# Side-chain replacements in a minibinder against a Desulfosporosinus cofactor biosynthesis domain

The binder covers a mostly helical surface on a dinitrogenase iron-molybdenum cofactor biosynthesis domain-containing protein from Desulfosporosinus. Nonpolar side chains and glycines make up much of this patch, with a loop and an arginine at its margins. All structures and binding changes here come from computation, with nothing measured in the lab.

Target sequence: MAKKIAIPTNGEVLDAHFGRAAAFTVFEIEGQTARLVEVLSTVGLQHQHEGLANMFKNKGVEVLVCGGIGGGMINGLNAVGLQVVSGASGRVADVAQAYAEGKVVSTGSVCQHDHGHDHGHDHGHSCH

Starting binder, 64 residues: SYFVSRYRREFIRIYRRYGPSNPRVRYYWRELKRLAEEMKGDPELRDEREDLLDFLEVFEVPEQ

The predicted pose of the binder on its target:
């Protein structure tokens, strides 16, 4: 089956702040080709008081290709079956095609932001 | 913080199993929101709070 990916979109360019993006462009990946199939507006989600995670599930999106993203967010999205590829930038059509060709590279630098040190023990709460 | 990490983990577990309409999901979402308000104004928690607020927006649940 063809895989669906979503890319947070501002105009024709990947929106670096995916959680606040006004739109997501959905591409279907078949072989090494990305085909645009839908642009999803987040305005409708506000009318329904539902978050992006539920929208992606309902649209059959399997991969989020985005810029930066925190580890707690990745863990939540992974738990609902969404894979995350981070570190992308540029025009969404180019990003989608690069993803289809296996050329999108995640950055490993995002780490760390569980800065929380609020509190000493982290035992028993391995993140997921 | 410890409570945020624990409640976020439980939220994700229940959200995955039962979906966003389950009352237990709403309970943990509200607790995480309350924890975010308790972090307000503490500069050492600012980044953690912003990350949590973004998470809550992405995983917003119905009010029912």
């Amino acid at each position: 089956m063809a895989k669906k990916i979503a890319i947070p979109t501002n105009g024709e360019v990947l929106d670096a702040h995916f959680g606040r993006a006004a739109a997501f462009t959905v591409f279907e990946i078949e072989g090494q080709t990305a085909r645009l199939v839908e642009v999803l507006s987040t305005v409708g989600l506000q009318h329904q008081h539902e978050g992006l995670a539920n929208m992606f599930k309902n649209k059959g999106v399997e991969v989020l290709v985005c810029g930066g993203i925190g580890g707690g967010m990745i863990n939540g999205l992974n738990a609902v079956g969404l894979q995350v590829v981070s570190g992308a930038s540029g025009r969404v059509a180019d990003v989608a095609q690069a993803y289809a060709e296996g050329k999108v590279v995640s950055t490993g630098s995002v780490c760390q932001h569980d800065h929380g040190h609020d509190h000493g023990h982290d035992h028993g709460h391995s993140c997921h | 913080s410890y409570f945020v990490s624990r409640y976020r983990r439980e939220f994700i577990r229940i959200y995955r199993r039962y979906g966003p309409s389950n009352p237990r999901v709403r309970y943990y979402w509200r607790e995480l929101k309350r924890l975010a308000e308790e972090m307000k104004g503490d500069p050492e928690l600012r980044d953690e709070r912003e990350d949590l607020l973004d998470f809550l927006e992405v995983f917003e649940v119905p009010e029912q």

At the outset, the binder's first helix lays R8, I12, Y15 and R16 against target G72, G76, V80 and A79, respectively. Its third helix and the following loop add D54, F55, V58, F59 and E60. Each round applies replacements to the incumbent, the best design up to that point, and is compared with it.

## Round 1: F59W and E60T

Under F59W and E60T, predicted affinity for the target goes down. Binder F59 sits in the loop against target A53, G76, L77 and V80, while E60 hydrogen-bonds backbone to backbone with target G51. The variant cannot be placed reliably. Tryptophan may crowd the phenylalanine site, or branched threonine may disturb the loop. The starting design remains the incumbent.

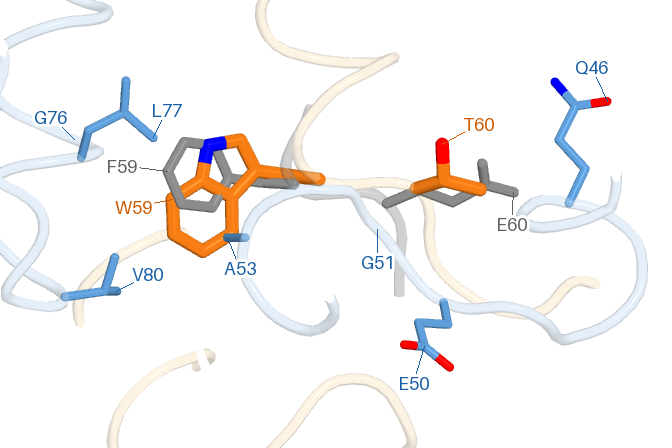
F59W and E60T near target G51, A53, G76, L77 and V80, with old side chains gray, new ones orange and target residues blue. Only one of the repeated predictions is pictured each time, with dashes for its possible hydrogen bonds; only those that persist from model to model count as bonds in the text.

## Round 2: Y2H and I12M

Y2H with I12M leaves predicted affinity about as it is. Both lie in the first helix, where position 2 has no lasting contact with the target either way. Methionine at 12 rests on target G76 as isoleucine does, suggesting room for a flexible chain of similar size. Binder E63 also picks up target H49, but the pair is not kept.

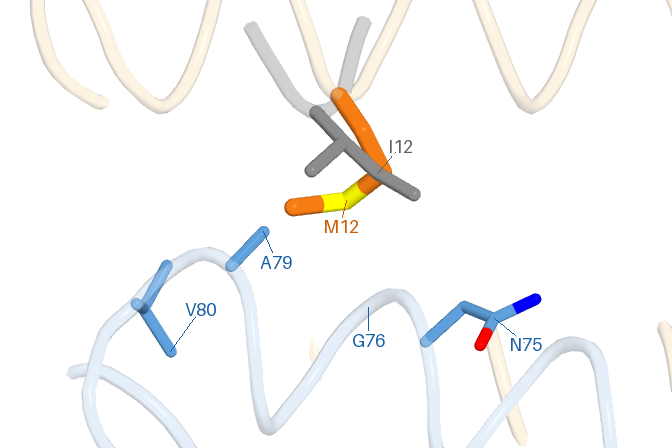
I12M beside target N75, G76, A79 and V80.

## Round 3: E60R

If E60R is applied, binding is predicted to go up. Glutamate's backbone hydrogen bond to target G51 gives way to glancing contacts between arginine and target Q46, H49, E50 and G51. Such light contacts do not explain the gain, although reversing the charge near the target's acidic E50 plausibly helps. E60R enters the incumbent.

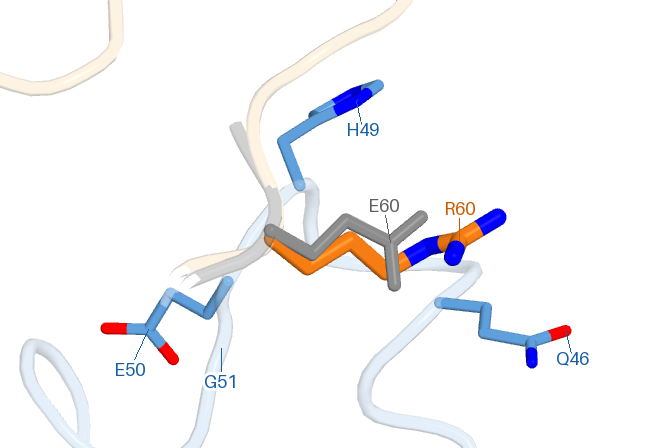
E60R with target Q46, H49, E50 and G51.

## Round 4: D54M and V58M

D54M with V58M is a predicted improvement on the incumbent. In the third helix, binder position 54 gives up a salt bridge to target R20 and a hydrogen bond to target H17, and instead lies against target F18, G19 and M73. M58 retains valine's contacts with target F18, L52 and M73 and its backbone bonds to L52 and A53, while extending its packing to A53, F56 and L77. Binder E57 gains a backbone bond to target L52.

Long, flexible nonpolar chains probably fill this hydrophobic surface better, though the credit cannot be divided between them. Both carry forward.

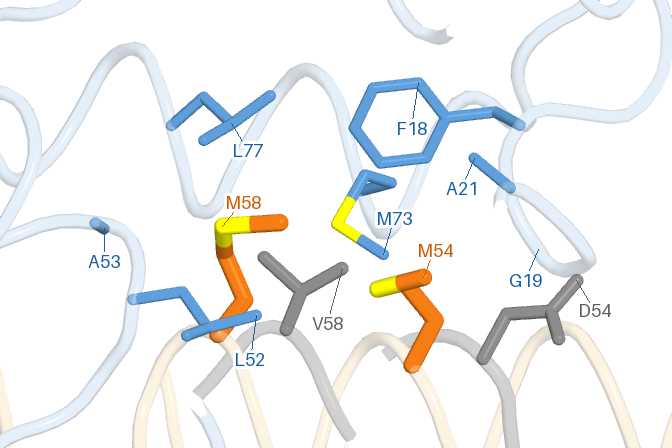
D54M and V58M among target F18, G19, L52, A53, M73 and L77.

## Round 5: R16M and R60H

If the binder takes on R16M and R60H, its predicted engagement with the target is severely impaired. M16, in the first helix, adds target V80 to its A79 contact, and H60 grazes most of the loop residues that arginine does. Binder I12 loses target N75, and F59 loses target M73. These small shifts hardly explain the drop. Removing two positive charges may matter, and both arginines stay.

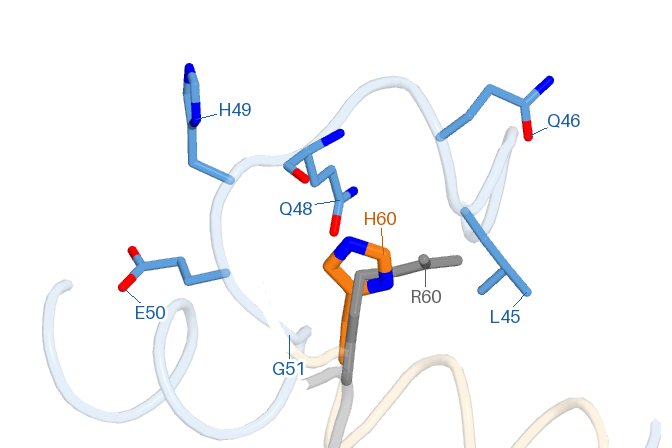
R60H alongside target Q48, H49, E50 and G51.

## Round 6: I12Y

Introduce I12Y and the result is a steep decline in predicted binding. Isoleucine lies against target N75 and G76, whereas the tyrosine variant has no dependable docked position. Glycine lets a neighboring helix approach closely, so the gap probably accepts isoleucine or methionine but not a large, rigid ring. I12 stays.

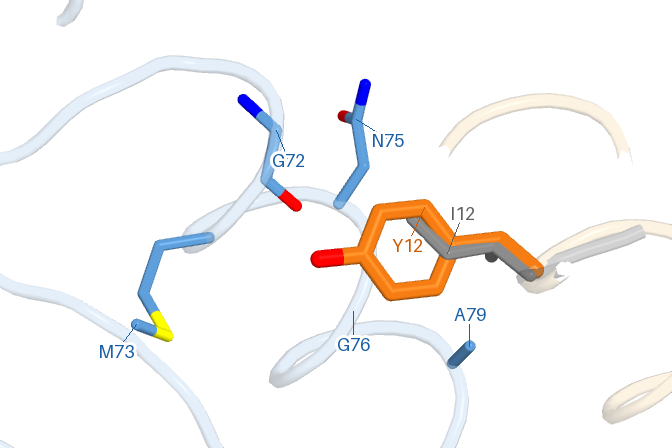
I12Y, with the variant laid onto the earlier design's pose, near target G72, N75, G76 and A79.

## Round 7: R60V

Under R60V, predicted affinity falls sharply. Valine sits more firmly against target H49, E50 and G51 than arginine does, but binder M58 loses its backbone bonds to target L52 and A53 and its contact with F56. A short, branched residue here seems to pull the neighboring segment out of register, besides removing the charge. R60 is retained.

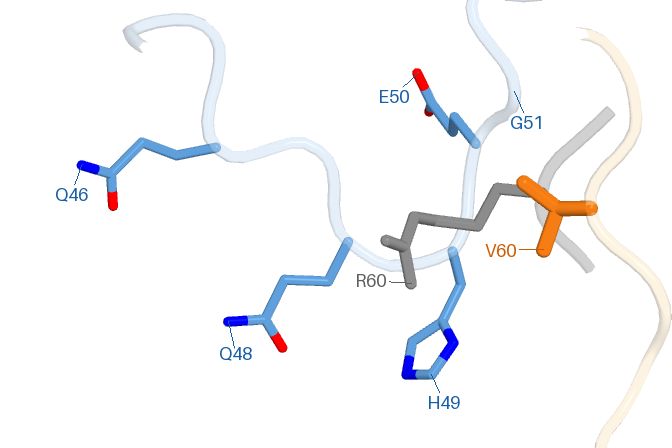
R60V next to target Q48, H49, E50 and G51.

## Round 8: Y15W

Y15W weakens predicted affinity. In the incumbent, this first-helix tyrosine touches target V80 and hydrogen-bonds to target N54. Tryptophan keeps the V80 contact but loses the bond, and binder F59 slips off target M73. The tyrosine hydroxyl probably supplies a polar contact that the larger ring cannot reproduce, and Y15 stays.

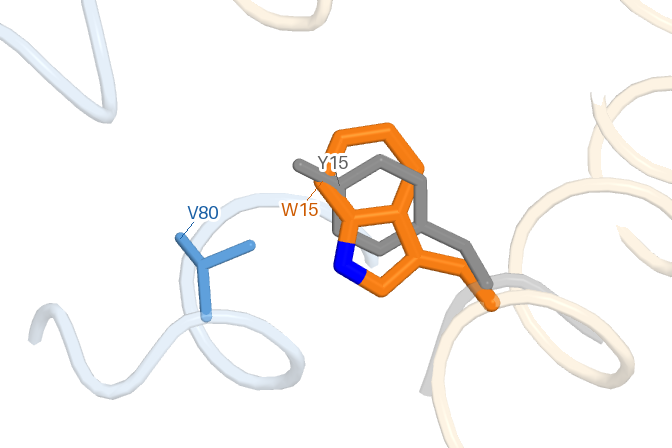
Y15W near target V80, with the old binder laid onto the new pose.

## Round 9: L45A and E57M

If L45A and E57M are applied, binding is expected to stay roughly flat. Both are in the third helix, with binder position 45 making no regular target contact. M57 keeps the packing and backbone bond with target L52 and adds T42 and Q46. Binder M54 also reaches target F24, and R60 bonds to the backbone of target Q48. The extra contacts bring no evident benefit, and neither replacement is kept.

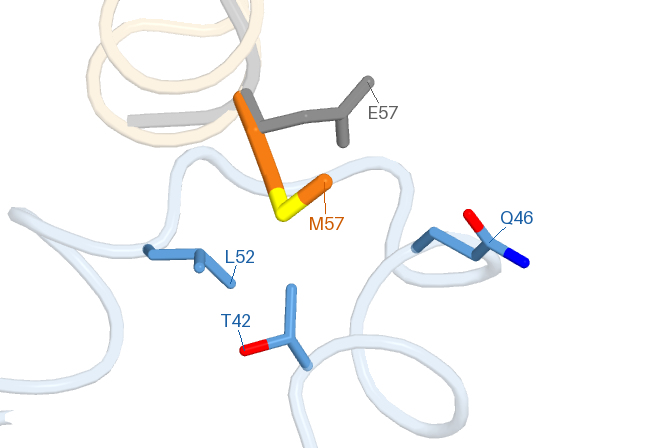
E57M with target T42, Q46 and L52.

## Round 10: K40R and D47F

K40R with D47F shows essentially no predicted change from the incumbent. Binder position 40, in a loop, stays clear of the target, while F47 in the third helix newly leans on target R20. Binder M54 gains target F24 and F59 loses target M73. An aromatic ring can pair well with arginine, but this peripheral contact seems to add little. The incumbent stands.

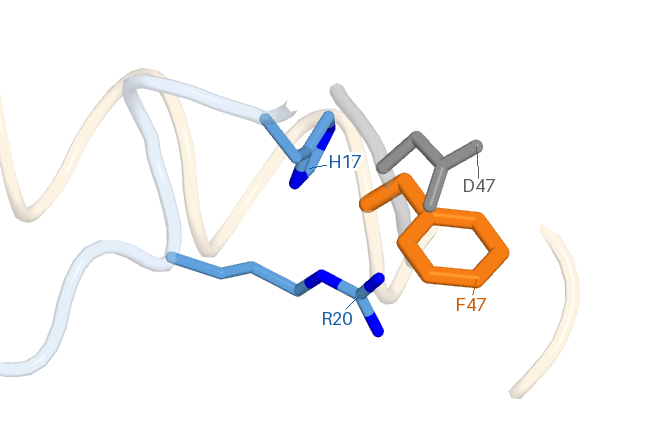
D47F near target H17 and R20.

## Round 11: V25A and F55Y

If the binder takes on V25A and F55Y, its engagement with the target is predicted to be enhanced. Position 25, in the second helix, has no persistent target contact before or after. In the third helix, Y55 keeps phenylalanine's contact with target M73 and extends to G72. Binder I12 trades target N75 for A79, M54 gains target F24, and F59 loses target M73.

Tyrosine may cover the exposed backbone at the glycine more fully, but an indirect effect of A25 on the fold cannot be excluded. Both join the incumbent.

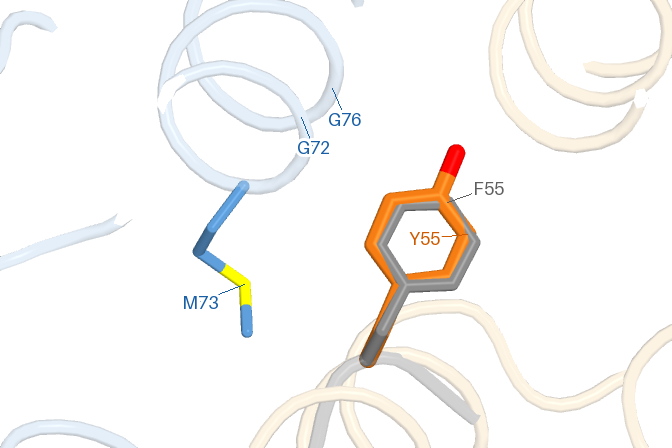
F55Y against target G72, M73 and G76.

## Round 12: R16M and Y55K

Introduce R16M and Y55K, and predicted binding declines steeply. Binder R16 touches target A79 and Y55 covers target G72 and M73, but the variant yields no trustworthy complex. Lysine puts a charge where a ring meets nonpolar surface, a plausible cause. However, R16M also figures in the large loss of round 5, so either could be responsible. Both are dropped.

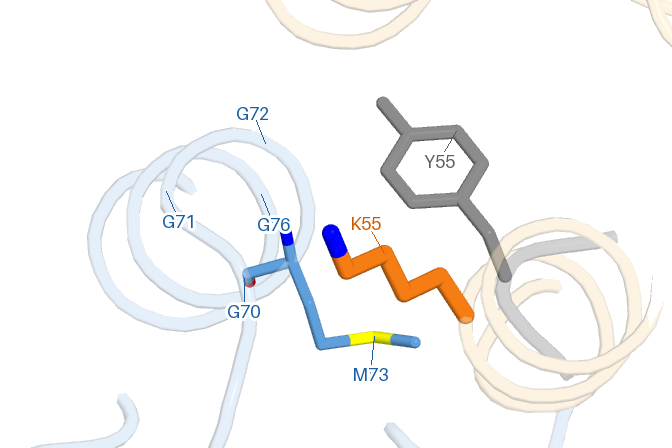
Y55K, with the variant laid onto the earlier design's pose, beside target G71, G72, M73 and G76.

## Round 13: M54D and M58V

Under M54D and M58V, which restore the starting residues, predicted affinity goes down. Binder D54 recovers its salt bridge to target R20 but surrenders F18, G19, F24 and M73. V58 keeps its backbone bonds but no longer fills the space by target A53, F56 and L77. Elsewhere, binder Y15 and E57 lose their bonds to target N54 and L52, and binder E50 leaves target R20. As in round 4, nonpolar coverage appears to outweigh the salt bridge, and the methionines stay.

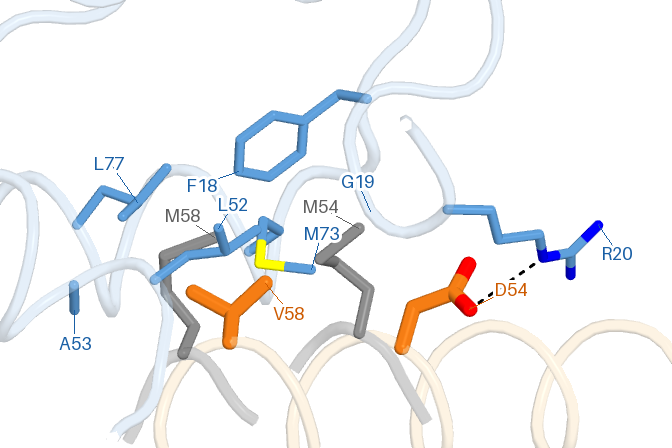
M54D and M58V with target F18, G19, R20, L52, M73 and L77.

## Round 14: S5N

S5N leaves predicted affinity much as it is. Neither serine nor asparagine at this first-helix position holds a contact with the target, so an exchange of small polar residues presumably has little to alter. It is not carried forward.

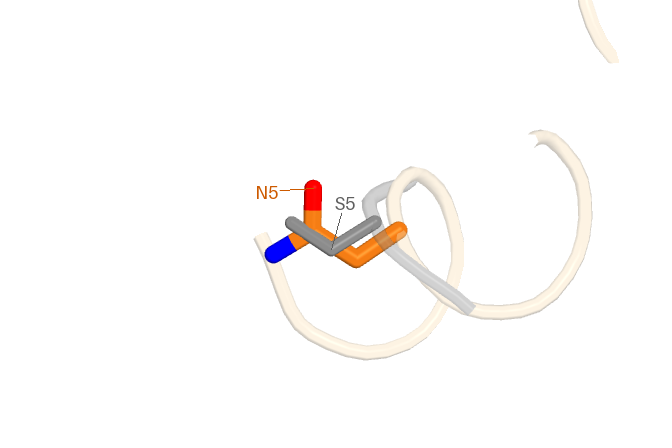
S5N, with no target residue close enough to be drawn.

## Round 15: D51A and F59Y

If D51A and F59Y are applied, binding is predicted to fall a long way. Binder D51, in the third helix, only brushes target G19 and M73, whereas F59 is set among target A53, G76, L77 and V80. No reliable pose emerges for the variant. A hydroxyl forced into that nonpolar site is the likelier cause, consistent with the loss involving F59W, though neither round isolates position 59. The incumbent is unchanged.

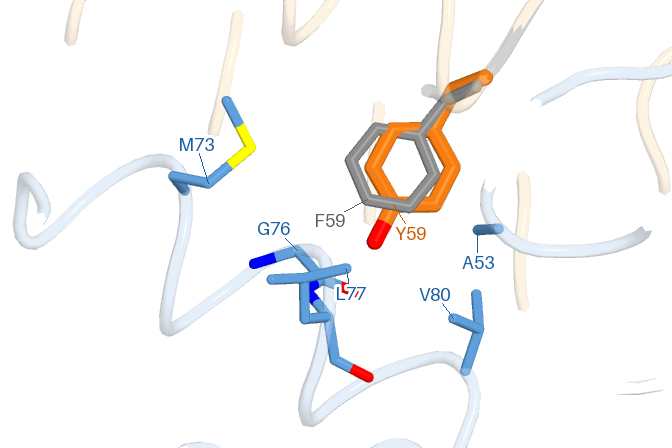
F59Y, with the variant laid onto the earlier design's pose, among target A53, M73, G76, L77 and V80.

## Round 16: M58G

M58G is a large predicted regression from the incumbent. Methionine contacts target F18, L52, A53, F56, M73 and L77, and with glycine the binder cannot be docked with confidence. Removing the side chain probably empties the center of the interface and loosens the helix end that presents backbone bonds to target L52 and A53. M58 stays.

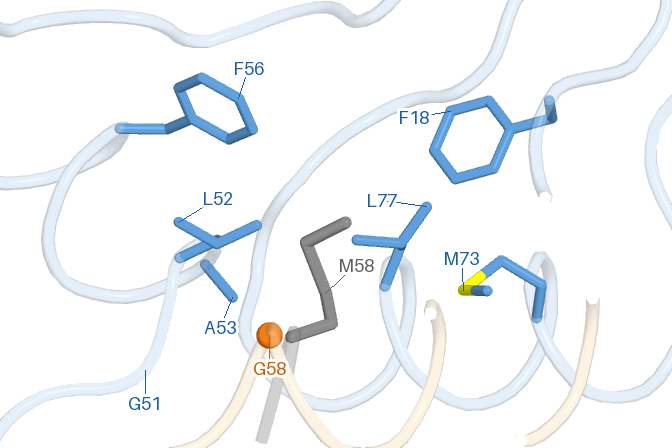
M58G, with the variant laid onto the earlier design's pose, surrounded by target F18, L52, A53, F56, M73 and L77.

## Round 17: E57D

If the binder takes on E57D, its predicted engagement is largely preserved. Aspartate keeps the backbone bond to target L52 and adds a contact with target L45. Together with round 9, this suggests that position 57 works mainly through its backbone, which glutamate, methionine and aspartate all supply. E57 remains.

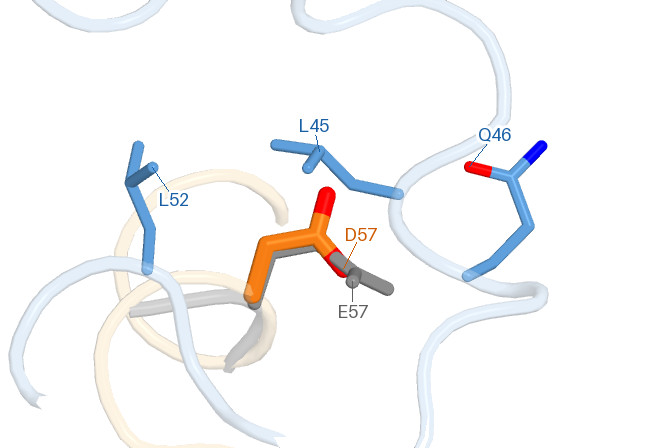
E57D near target L45, Q46 and L52.

## Round 18: Y55W and R60Q

Introduce Y55W and R60Q, and the prediction is a major decline in binding. The incumbent has Y55 on target G72 and M73 and R60 skimming target Q48, E50 and G51, while the variant finds no convincing placement. Tryptophan may be too broad for the site, and glutamine removes a charge that earlier rounds suggest is useful. The effects cannot be separated, and neither replacement is kept.

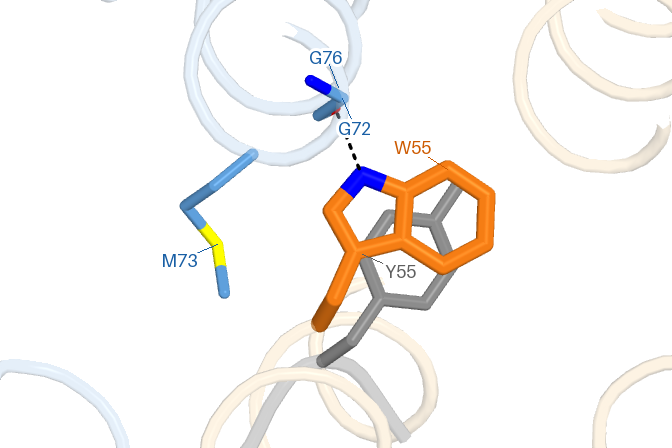
Y55W with target G72, M73 and G76.

## Round 19: R16Q and M54L

Under R16Q and M54L, predicted affinity drops heavily. The binder shifts on the target, and position 16 moves from target A79 to V80. Binder L54 keeps only target G19, losing F18, F24 and M73. The bonds from binder Y15 and E57 to target N54 and L52 disappear, as does the contact from binder E50 to target R20. Branched leucine may lack methionine's reach, but losing R16 could equally contribute. Both are set aside.

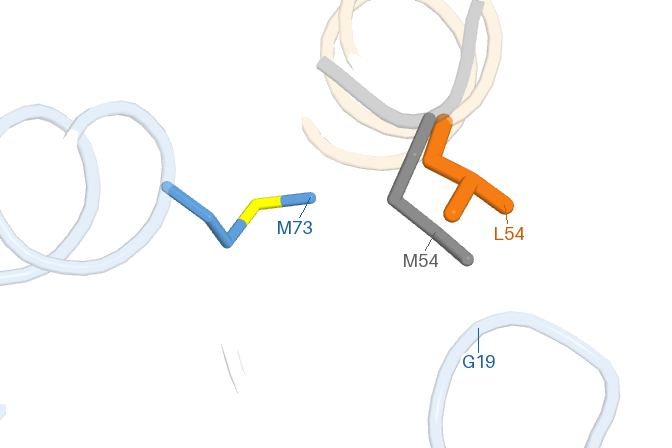
M54L near target G19 and M73, with the old binder laid onto the new pose.

## The final design

The best design overall is the incumbent from round 11, carrying V25A, D54M, F55Y, V58M and E60R. It is predicted to bind far better than the start, with a confidently modelled interface.

Final binder: SYFVSRYRREFIRIYRRYGPSNPRARYYWRELKRLAEEMKGDPELRDEREDLLMYLEMFRVPEQ

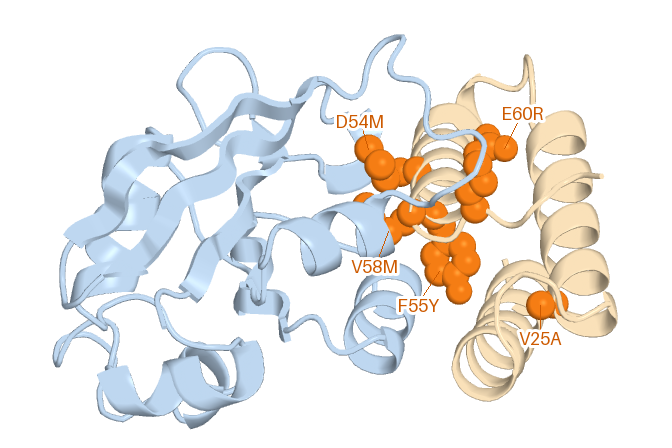
The whole final complex, with the target pale blue, the binder pale orange and side chains that differ from the start as orange spheres.

## What this target wants from a binder

The predictions favor long, flexible nonpolar side chains at the center. Binder M58 fills the site formed by target F18, L52, A53, F56, M73 and L77, and M54 extends the coverage over target G19 and F24. Together they do better than the aspartate and valine they replace, despite the lost salt bridge. Beside them, the favored residues are phenylalanine at 59, against target L77 and V80, and tyrosine at 55, over target G72 and M73, although neither is tested alone.

Backbone bonds from binder 57 and 58 to target L52 and A53 appear to set the register, with the side chain at 57 fairly free to vary. Arginine is the preferred residue at 60, near target E50. On the first helix, the predictions favor a medium-sized nonring side chain such as isoleucine at 12, facing target G76, and tyrosine at 15 to bond with target N54. R16 is worth retaining, since every variant lacking it does much worse, though always with a second replacement.

The clearest things to avoid are tyrosine at 12, tryptophan at 15, glycine at 58 and valine at 60. Paired replacements also caution against larger or more polar rings at 59, lysine or tryptophan at 55, and leucine at 54. Extra contacts at the rim bring little predicted benefit in this series.